The target is a nuclear transport factor 2 family protein from Rheinheimera, possibly a single domain of it.

Target sequence: MISLNPTIASYWHAFNRHDTEALLSCFDPEAVLLYQNQIWVGCADIQRWQHQHQQQLQLVGAAEQAGQTLVQAKAGQQVWCYMFALQDGKISRLIVEPGVAA

Starting nanobody, numbered sequentially along the chain: QVQLQESGGGLEQAGDSLRLSCAASGLTISRYYMGWFRQAPGKEREFVAYISRSGGDTYYTNSVKGRFTISRDNAKNTVYLQMNSLKPEDTAVYYCARLDPNADLNSEENYHYWGQGTQVTVSS

Folding the sequences together gives this model.
Amino acid sequence: MISLNPTIASYWHAFNRHDTEALLSCFDPEAVLLYQNQIWVGCADIQRWQHQHQQQLQLVGAAEQAGQTLVQAKAGQQVWCYMFALQDGKISRLIVEPGVAA
Amino acid sequence: QVQLQESGGGLEQAGDSLRLSCAASGLTISRYYMGWFRQAPGKEREFVAYISRSGGDTYYTNSVKGRFTISRDNAKNTVYLQMNSLKPEDTAVYYCARLDPNADLNSEENYHYWGQGTQVTVSS
Repeated sequence: MISLNPTIASYWHAFNRHDTEALLSCFDPEAVLLYQNQIWVGCADIQRWQHQHQQQLQLVGAAEQAGQTLVQAKAGQQVWCYMFALQDGKISRLIVEPGVAA
Repeated sequence: QVQLQESGGGLEQAGDSLRLSCAASGLTISRYYMGWFRQAPGKEREFVAYISRSGGDTYYTNSVKGRFTISRDNAKNTVYLQMNSLKPEDTAVYYCARLDPNADLNSEENYHYWGQGTQVTVSS
């Protein structure tokens, strides 16, 4: 069992259900999403990102590092590293990069 | 008519420092997050750094952390990128951009959110 901050747990639940309203509620209104080399700023931009990136992800592991929550997740053979920064219970920054398969 | 004008690029040696400026006209930058991006020859444009409206929140791509500092002077309507300990890998055209939450910065329609760019070349 992976123990996650409630906001991050809600993010994963909303993401895998493709629940746009629930997903956006996890983010600060001015949140920044860095998806590889692409930048998405604010809820409207993040909504566009979510509509373009609808995949099912299985959580592999989580860790805390330097004030961020790192989550590894996979879709088939592809591993992704998600780095969540929270402020006042909302995601203020999310970074998504390809990970190294374990 | 909105314009972002980068300046301060040039030819540098590895280990040198350089300060880039991005002056805005036709928009009030204090209303926007601002960012720096770079594009090396034959590569896609990549994110370098962003700064929040007030300057209180900054973030840097891993390859520049500890070497580059983004800052802003809202009274002068200008954003800066201080580049220290330059490496040949920093060679690129550097662009500033306003990070508008309603814009798709990844589409061709986004050209008015970007400056024209300033070349930075770092020799070993």

All structures and outcomes here come from computational prediction, and real binding may differ.

Round 1 is R53K+N102G. In the binder's CDR2, Arg53 lies against target Glu30 and forms a salt bridge with it; in CDR3, Asn102 grazes target Ala44 and Arg48. Variant R53K+N102G -> predicted affinity gain, so it becomes the working design. Lys53 keeps the salt bridge, though binder Tyr33 loses touch with Glu30. Gly102 makes backbone hydrogen bonds to Arg48 and to the main chain of target Val41. Glycine's flexibility may let the loop settle closer, but the two mutations are not tested separately.

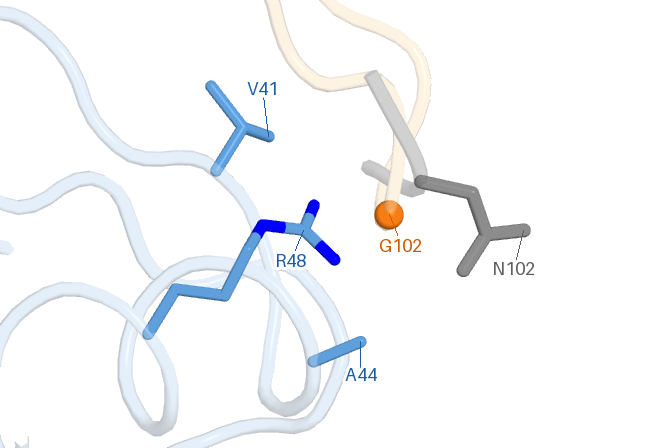
N102G near target Val41, Ala44 and Arg48, with the old side chain gray, the new one orange and target residues blue. Dashes in these pictures mark polar contacts in a single prediction; the text goes by what most predictions agree on, which may be fewer bonds.

Round 2 is Y50L+D57G+L99G. Tyr50 (CDR2) contacts target Val32 and hydrogen-bonds to Arg93, Asp57 (CDR2) pairs with the same arginine, and Leu99 (CDR3) covers target Ile39 and Val41. Versus the working design, this variant is probably a far weaker binder. No reliable pose emerges, plausibly because two polar links and much hydrophobic surface go at once.

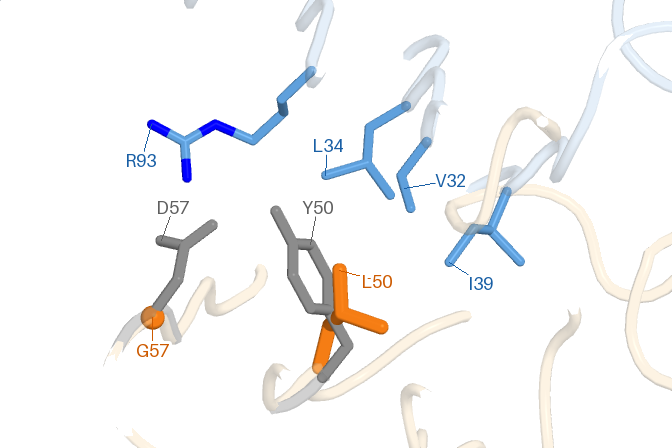
Y50L+D57G laid onto the earlier pose, with target Val32, Leu34, Ile39 and Arg93.

Round 3 is Y59Q+L105Y+N110R. Tyr59 (CDR2) rests on target Leu34 and Ile95. In CDR3, Leu105 touches target Ile39, and Asn110 has no stable partner. With these three in place, the target is predicted to be engaged better, and all are carried forward. Gln59 keeps both contacts and adds target Arg93, Tyr105 spans Ile39 and Val41, and Arg110 stays unpaired. Framework Thr61 and Asn62 pick up target Asn37, while Tyr50 loses its hydrogen bond to Arg93. Broader coverage of the target's strands may explain the gain.

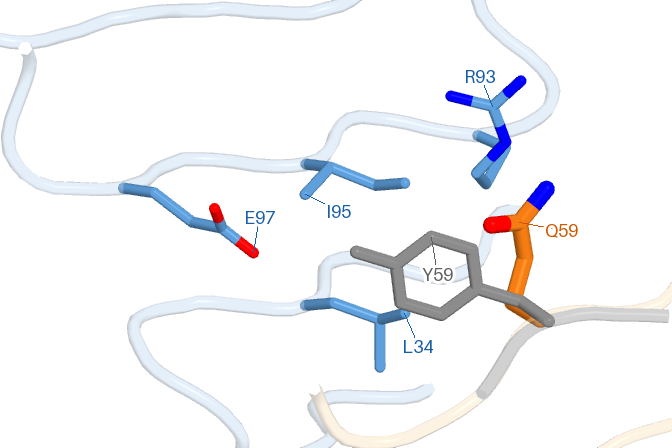
Y59Q beside target Leu34, Arg93, Ile95 and Glu97.

Round 4 is Y33V+K53H+D104H. Tyr33 (CDR1) sits on target Val32, Lys53 pairs with target Glu30, and Asp104 (CDR3) lies near the like-charged target Asp45. The model suggests that this leaves affinity far lower than before. Val33 and His53 only brush their partners, His104 finds none, and the Asn37 contacts disappear, as does binder Asn106's hydrogen bond to target Ile39. Lost packing and the broken salt bridge likely outweigh any relief of repulsion.

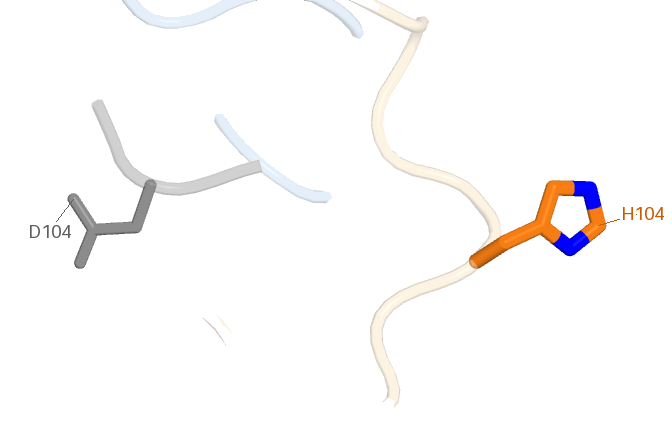
D104H with the old binder laid onto the new pose, and no target residue near enough to draw.

Round 5 is Y33S+L99V+D100I. Tyr33 covers target Val32; in CDR3, Leu99 now only skims target Ile39 and Val41, and Asp100 skims Val41. Variant Y33S+L99V+D100I -> large predicted affinity loss. The complex cannot be placed with confidence. Serine, like valine, may be too short at position 33.

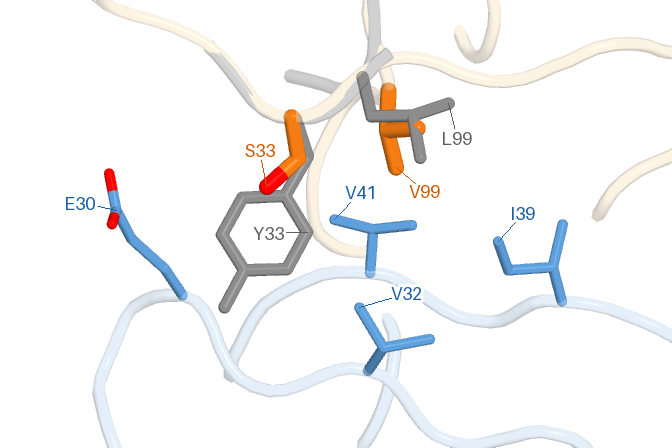
L99V+Y33S laid onto the earlier pose, with target Glu30, Val32, Ile39 and Val41.

Round 6 is D57T+G102P+N106A. Asp57 is now in marginal contact with target Arg93, and Gly102 bonds to target Val41 and Arg48. Asn106 (CDR3) lies against target Gln38 and Trp40 and hydrogen-bonds to the Ile39 backbone. Versus the working design, the variant probably binds much more weakly, and its pose is uncertain. Proline restricts the loop and lacks a backbone NH, while alanine cannot replace the asparagine's side-chain bond; either could matter.

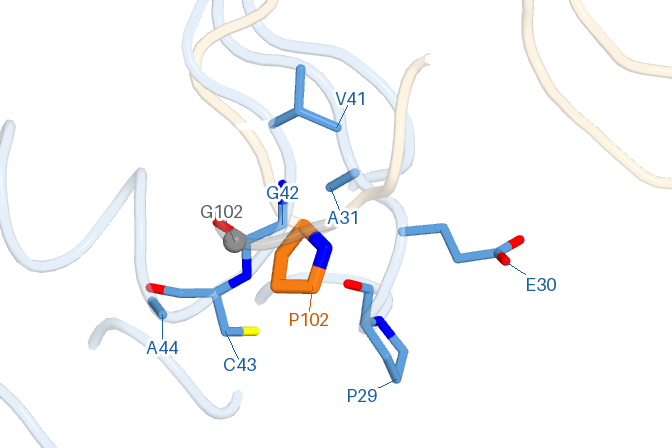
G102P laid onto the earlier pose, with target residues including Val41, Gly42, Cys43 and Ala44.

Round 7 is D104R+N106D. Asp104 is close to target Asp45, and Asn106 holds target Gln38, Ile39 and Trp40. With D104R+N106D in place, modelled engagement is worse than by the working design. Arg104 hardly reaches Asp45, and Asp106 has no lasting contact. Aspartate lacks the amide that can donate a hydrogen bond to a backbone carbonyl, and the charge reversal at 104 apparently does not compensate.

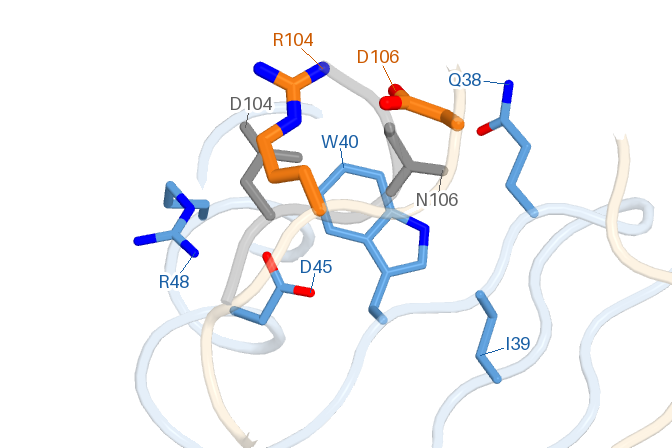
D104R+N106D with target Gln38, Ile39, Trp40, Asp45 and Arg48.

Round 8 is Y50G+Y105Q. Tyr50 lies across target Val32 and Leu34, and Tyr105 across target Ile39 and Val41. The model suggests that the pair leaves affinity much lower, with no dependable pose. Removing both rings probably uncovers this hydrophobic strand surface.

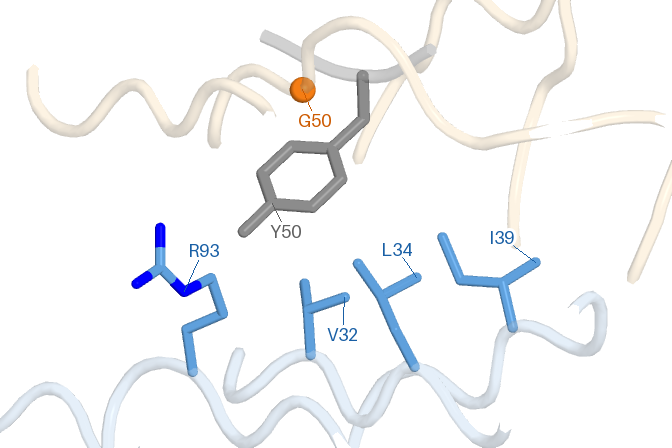
Y50G with target Val32, Leu34, Ile39 and Arg93.

Round 9 is Q59Y+A103E+Y105F. Gln59 contacts target Leu34, Arg93 and Ile95. Ala103 (CDR3) grazes target Val41, Asp45 and Arg48, and Tyr105 covers Ile39 and Val41. Variant Q59Y+A103E+Y105F -> large predicted affinity loss. Tyr59 gives up Arg93, Phe105 gives up Val41, and Glu103 only brushes Asp45 and Arg48. The framework also releases target Asn37. This undoes the contacts gained in round 3, which may account for the drop.

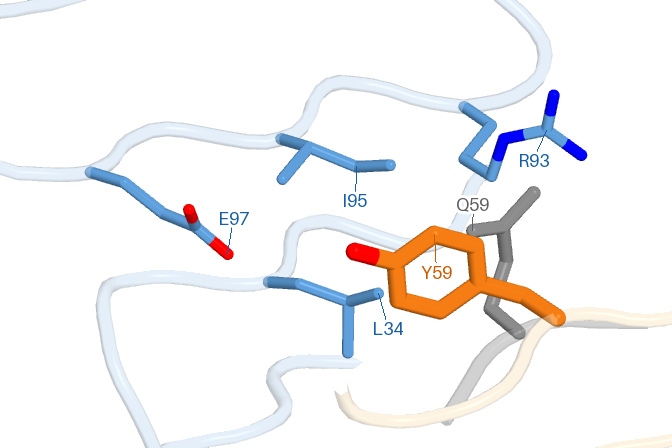
Q59Y beside target Leu34, Arg93, Ile95 and Glu97.

Round 10 is Y50Q+K53R+N106Q. Tyr50 covers target Val32 and Leu34, Lys53 pairs with target Glu30, and Asn106 bonds to the target's Ile39 backbone. Versus the working design, this is probably a far weaker binder, and no credible pose is found. Arg53 paired with Glu30 in the starting design, so the lost ring at 50 or the longer amide at 106 is the likelier cause.

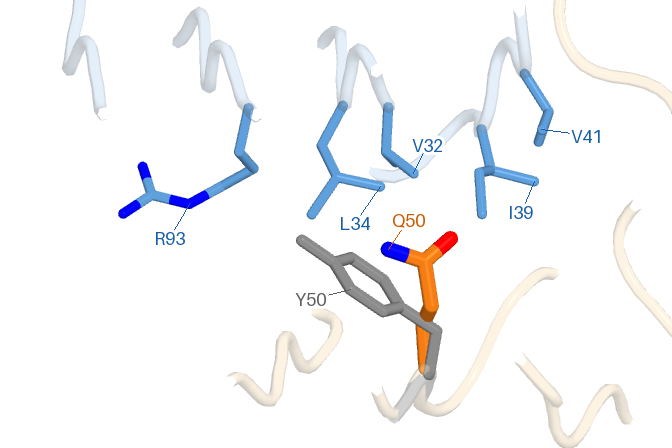
Y50Q laid onto the earlier pose, with target Val32, Leu34, Ile39, Val41 and Arg93.

Round 11 is D57E+N106L. Asp57 lightly touches target Arg93, and Asn106 sits along target Gln38, Ile39 and Trp40. With D57E+N106L in place, the target is expected to be engaged far worse. The binder's position is unresolved. Glutamate preserves the charge but changes the reach, and leucine's side chain cannot hydrogen-bond, so a polar link may be lacking.

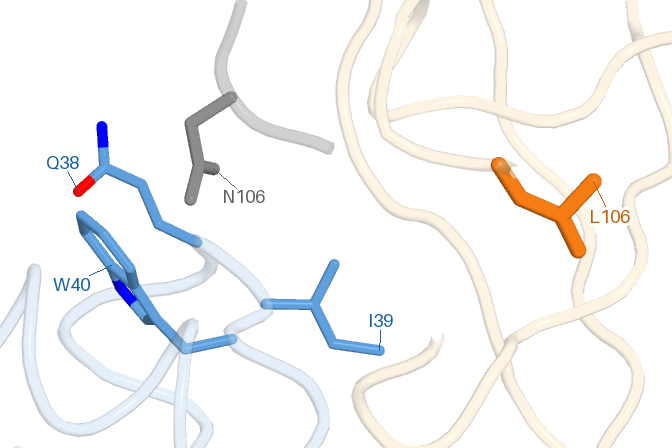
N106L laid onto the earlier pose, with target Gln38, Ile39 and Trp40.

Round 12 is Y50L+D57S. Tyr50 rests on target Val32 and Leu34, with Asp57 at the edge of target Arg93. The model suggests that affinity ends up far lower, without a trustworthy pose. Unlike round 2, Leu99 is intact, so the CDR2 changes suffice for the loss. Leucine may be a poor substitute for a broad ring, though the missing charge could also contribute.

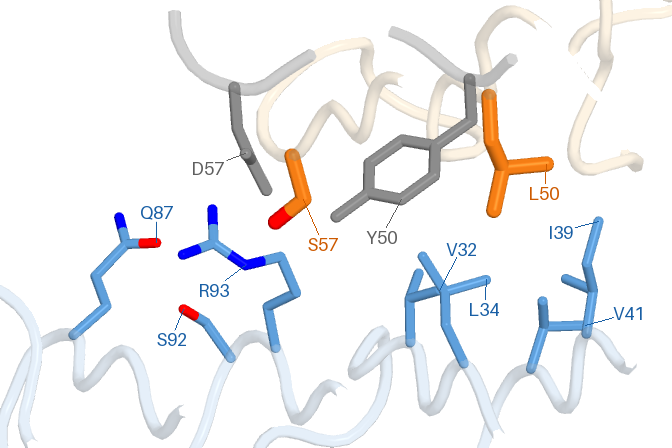
Y50L+D57S with target residues including Val32, Leu34, Ile39 and Arg93.

Round 13 is Y33M+A103D+H112W. Tyr33 contacts target Val32, Ala103 grazes target Val41, Asp45 and Arg48, and His112 (CDR3) has no steady partner. Variant Y33M+A103D+H112W -> predicted affinity gain, making it the working design. Met33 spans Val32 and Val41, Trp112 also meets Val41, and Asp103 just brushes target Ala44.

CDR3 contacts also rearrange. Gly102 loses both hydrogen bonds, Asp104 is no longer close to Asp45, and Tyr105 reaches the helix at target Cys43, Ala44 and Gln47. Extra hydrophobic cover on Val41 and the new helix contacts plausibly drive the gain, though no single mutation can be credited.

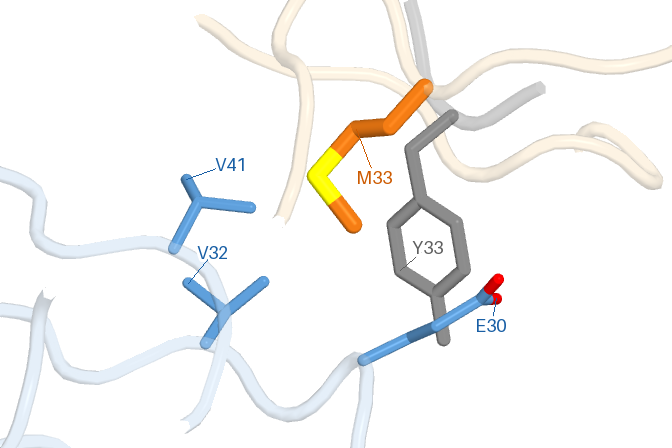
Y33M with target Glu30, Val32 and Val41.

Round 14 is K53Y+Y105F+R110N. Lys53 pairs with target Glu30. Tyr105 now lies against target Leu24, Cys43, Ala44 and Gln47, with a backbone hydrogen bond to the last. Arg110 now forms a salt bridge with target Asp45 and bonds to the Ile39 backbone. Versus the working design, the variant is probably a much weaker binder. It has no well-supported pose, perhaps because two salt bridges vanish together.

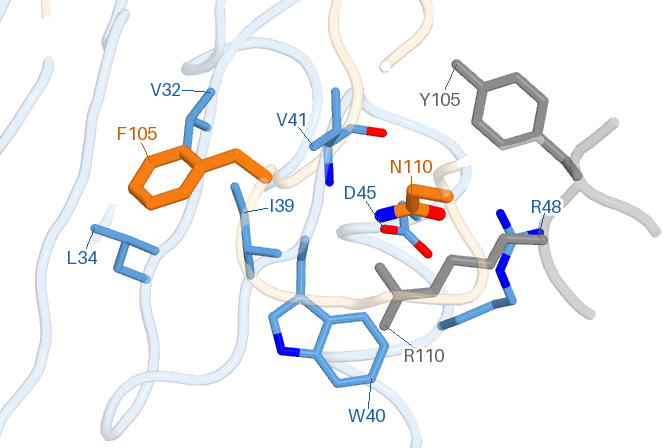
Y105F+R110N laid onto the earlier pose, with target residues including Ile39, Val41, Asp45 and Arg48.

Round 15 is K53A+D57S. In the working design both residues form salt bridges, Lys53 with target Glu30 and Asp57 with target Arg93. With K53A+D57S in place, predicted engagement is far worse, and the pose is undetermined. Small neutral side chains can make neither ion pair, which suggests that at least one helps position CDR2.

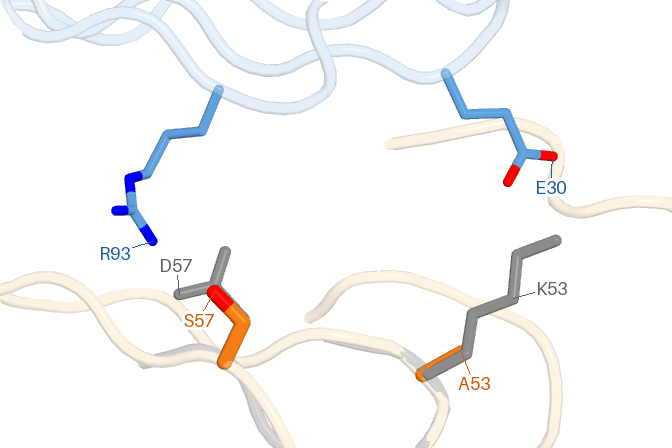
D57S+K53A laid onto the earlier pose, with target Glu30 and Arg93.

Round 16 is Y50H+D100Q+Y105F. Tyr50 covers target Val32, Leu34 and Ile39, Asp100 skims target Val41, and Tyr105 holds the helical patch around target Cys43. The model suggests that the three leave affinity far lower, with no convincing placement. Histidine is smaller and more polar than tyrosine, and phenylalanine lacks its hydroxyl; either difference might be responsible.

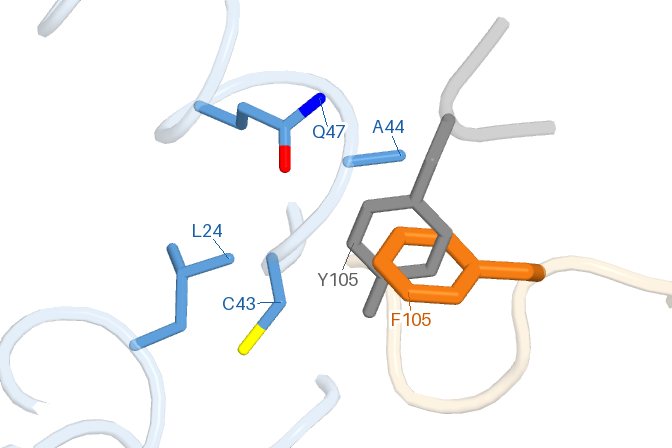
Y105F laid onto the earlier pose, with target Leu24, Cys43, Ala44 and Gln47.

Round 17 is D100P+D104Y+Y105L. Asp100 grazes target Val41, Asp104 has a backbone hydrogen bond with target Arg48, and Tyr105 sits against the helical patch. Variant D100P+D104Y+Y105L -> large predicted affinity loss. Pro100 gains packing against Val41, but Tyr104 only brushes target Ala44 and Leu105 makes no stable contact. Binder Met33, Ser107 and Arg110 lose their links to Val41, Arg48 and Ile39 respectively, so the CDR3 arrangement seems to unravel.

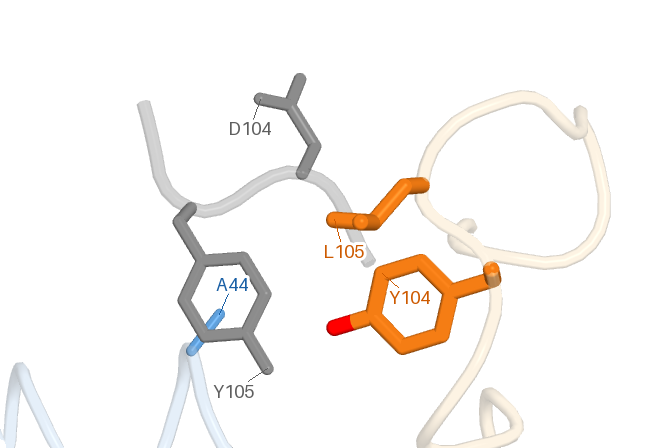
Y105L+D104Y near target Ala44, with the old binder laid onto the new pose.

Round 18 is D57N+Y105D. Asp57 pairs with target Arg93, and Tyr105 contacts target Leu24, Cys43, Ala44 and Gln47. Versus the working design, D57N+Y105D is probably a far weaker binder. The pose shifts: Asn57 only skims target Glu30 and Ser92, Asp105 is unengaged, and Met33's contact with Val32 and the framework's with Asn37 are lost. Neutralizing one anchor while putting a charge against a largely nonpolar patch likely dislodges the binder.

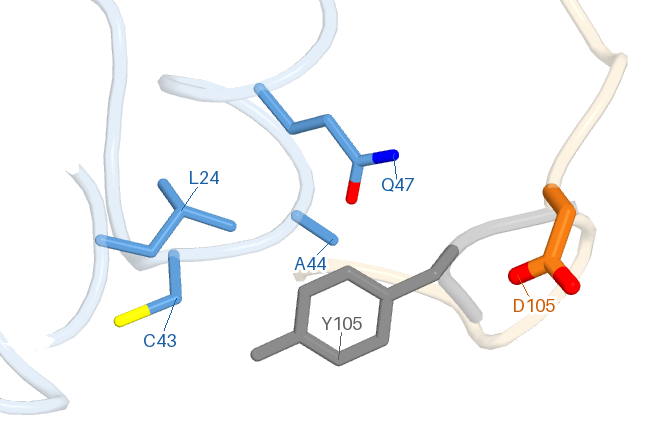
Y105D with target Leu24, Cys43, Ala44 and Gln47.

The best design overall comes from round 13 and carries Y33M+R53K+Y59Q+N102G+A103D+L105Y+N110R+H112W. It is predicted to bind far better than the starting nanobody, with moderate confidence in the interface.

Final sequence: QVQLQESGGGLEQAGDSLRLSCAASGLTISRYMMGWFRQAPGKEREFVAYISKSGGDTQYTNSVKGRFTISRDNAKNTVYLQMNSLKPEDTAVYYCARLDPGDDYNSEERYWYWGQGTQVTVSS

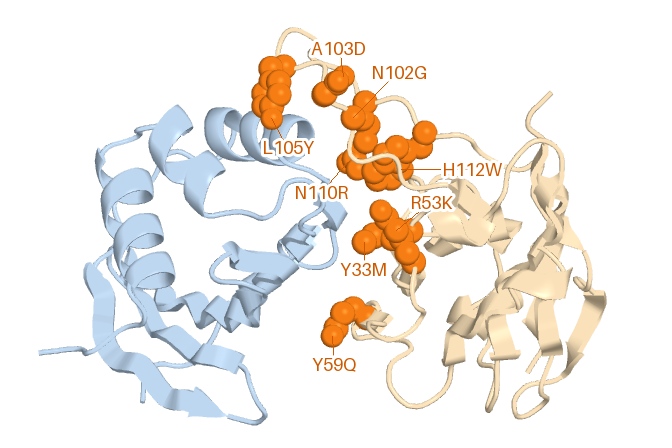
The whole final complex, with the target pale blue, the binder pale orange and side chains that differ from the start as orange spheres.

The predictions favor broad hydrophobic cover of target Val32, Leu34, Ile39 and Val41. The binder supplies it with Tyr50, framework Phe37 and Phe47, and the long or bulky Met33, Leu99 and Trp112. Tyr105 adds a ring against the helical patch at target Leu24, Cys43, Ala44 and Gln47.

Around this core they favor complementary charges: binder Lys53 for target Glu30, Asp57 for Arg93, and Arg110 for Asp45. Binder Gln59 fits against target Leu34, Arg93 and Ile95, Thr61 and Asn62 hold target Asn37, and Asp104 and Ser107 make backbone hydrogen bonds with target Arg48.

They disfavor short side chains at binder position 33, loss of the positive charge at 53, and replacement of Tyr50, Asp57, Tyr105 or Asn106, even by close relatives, although Asn106 was only varied in an earlier pose. Every round combines mutations, so these preferences are inferences from groups of changes.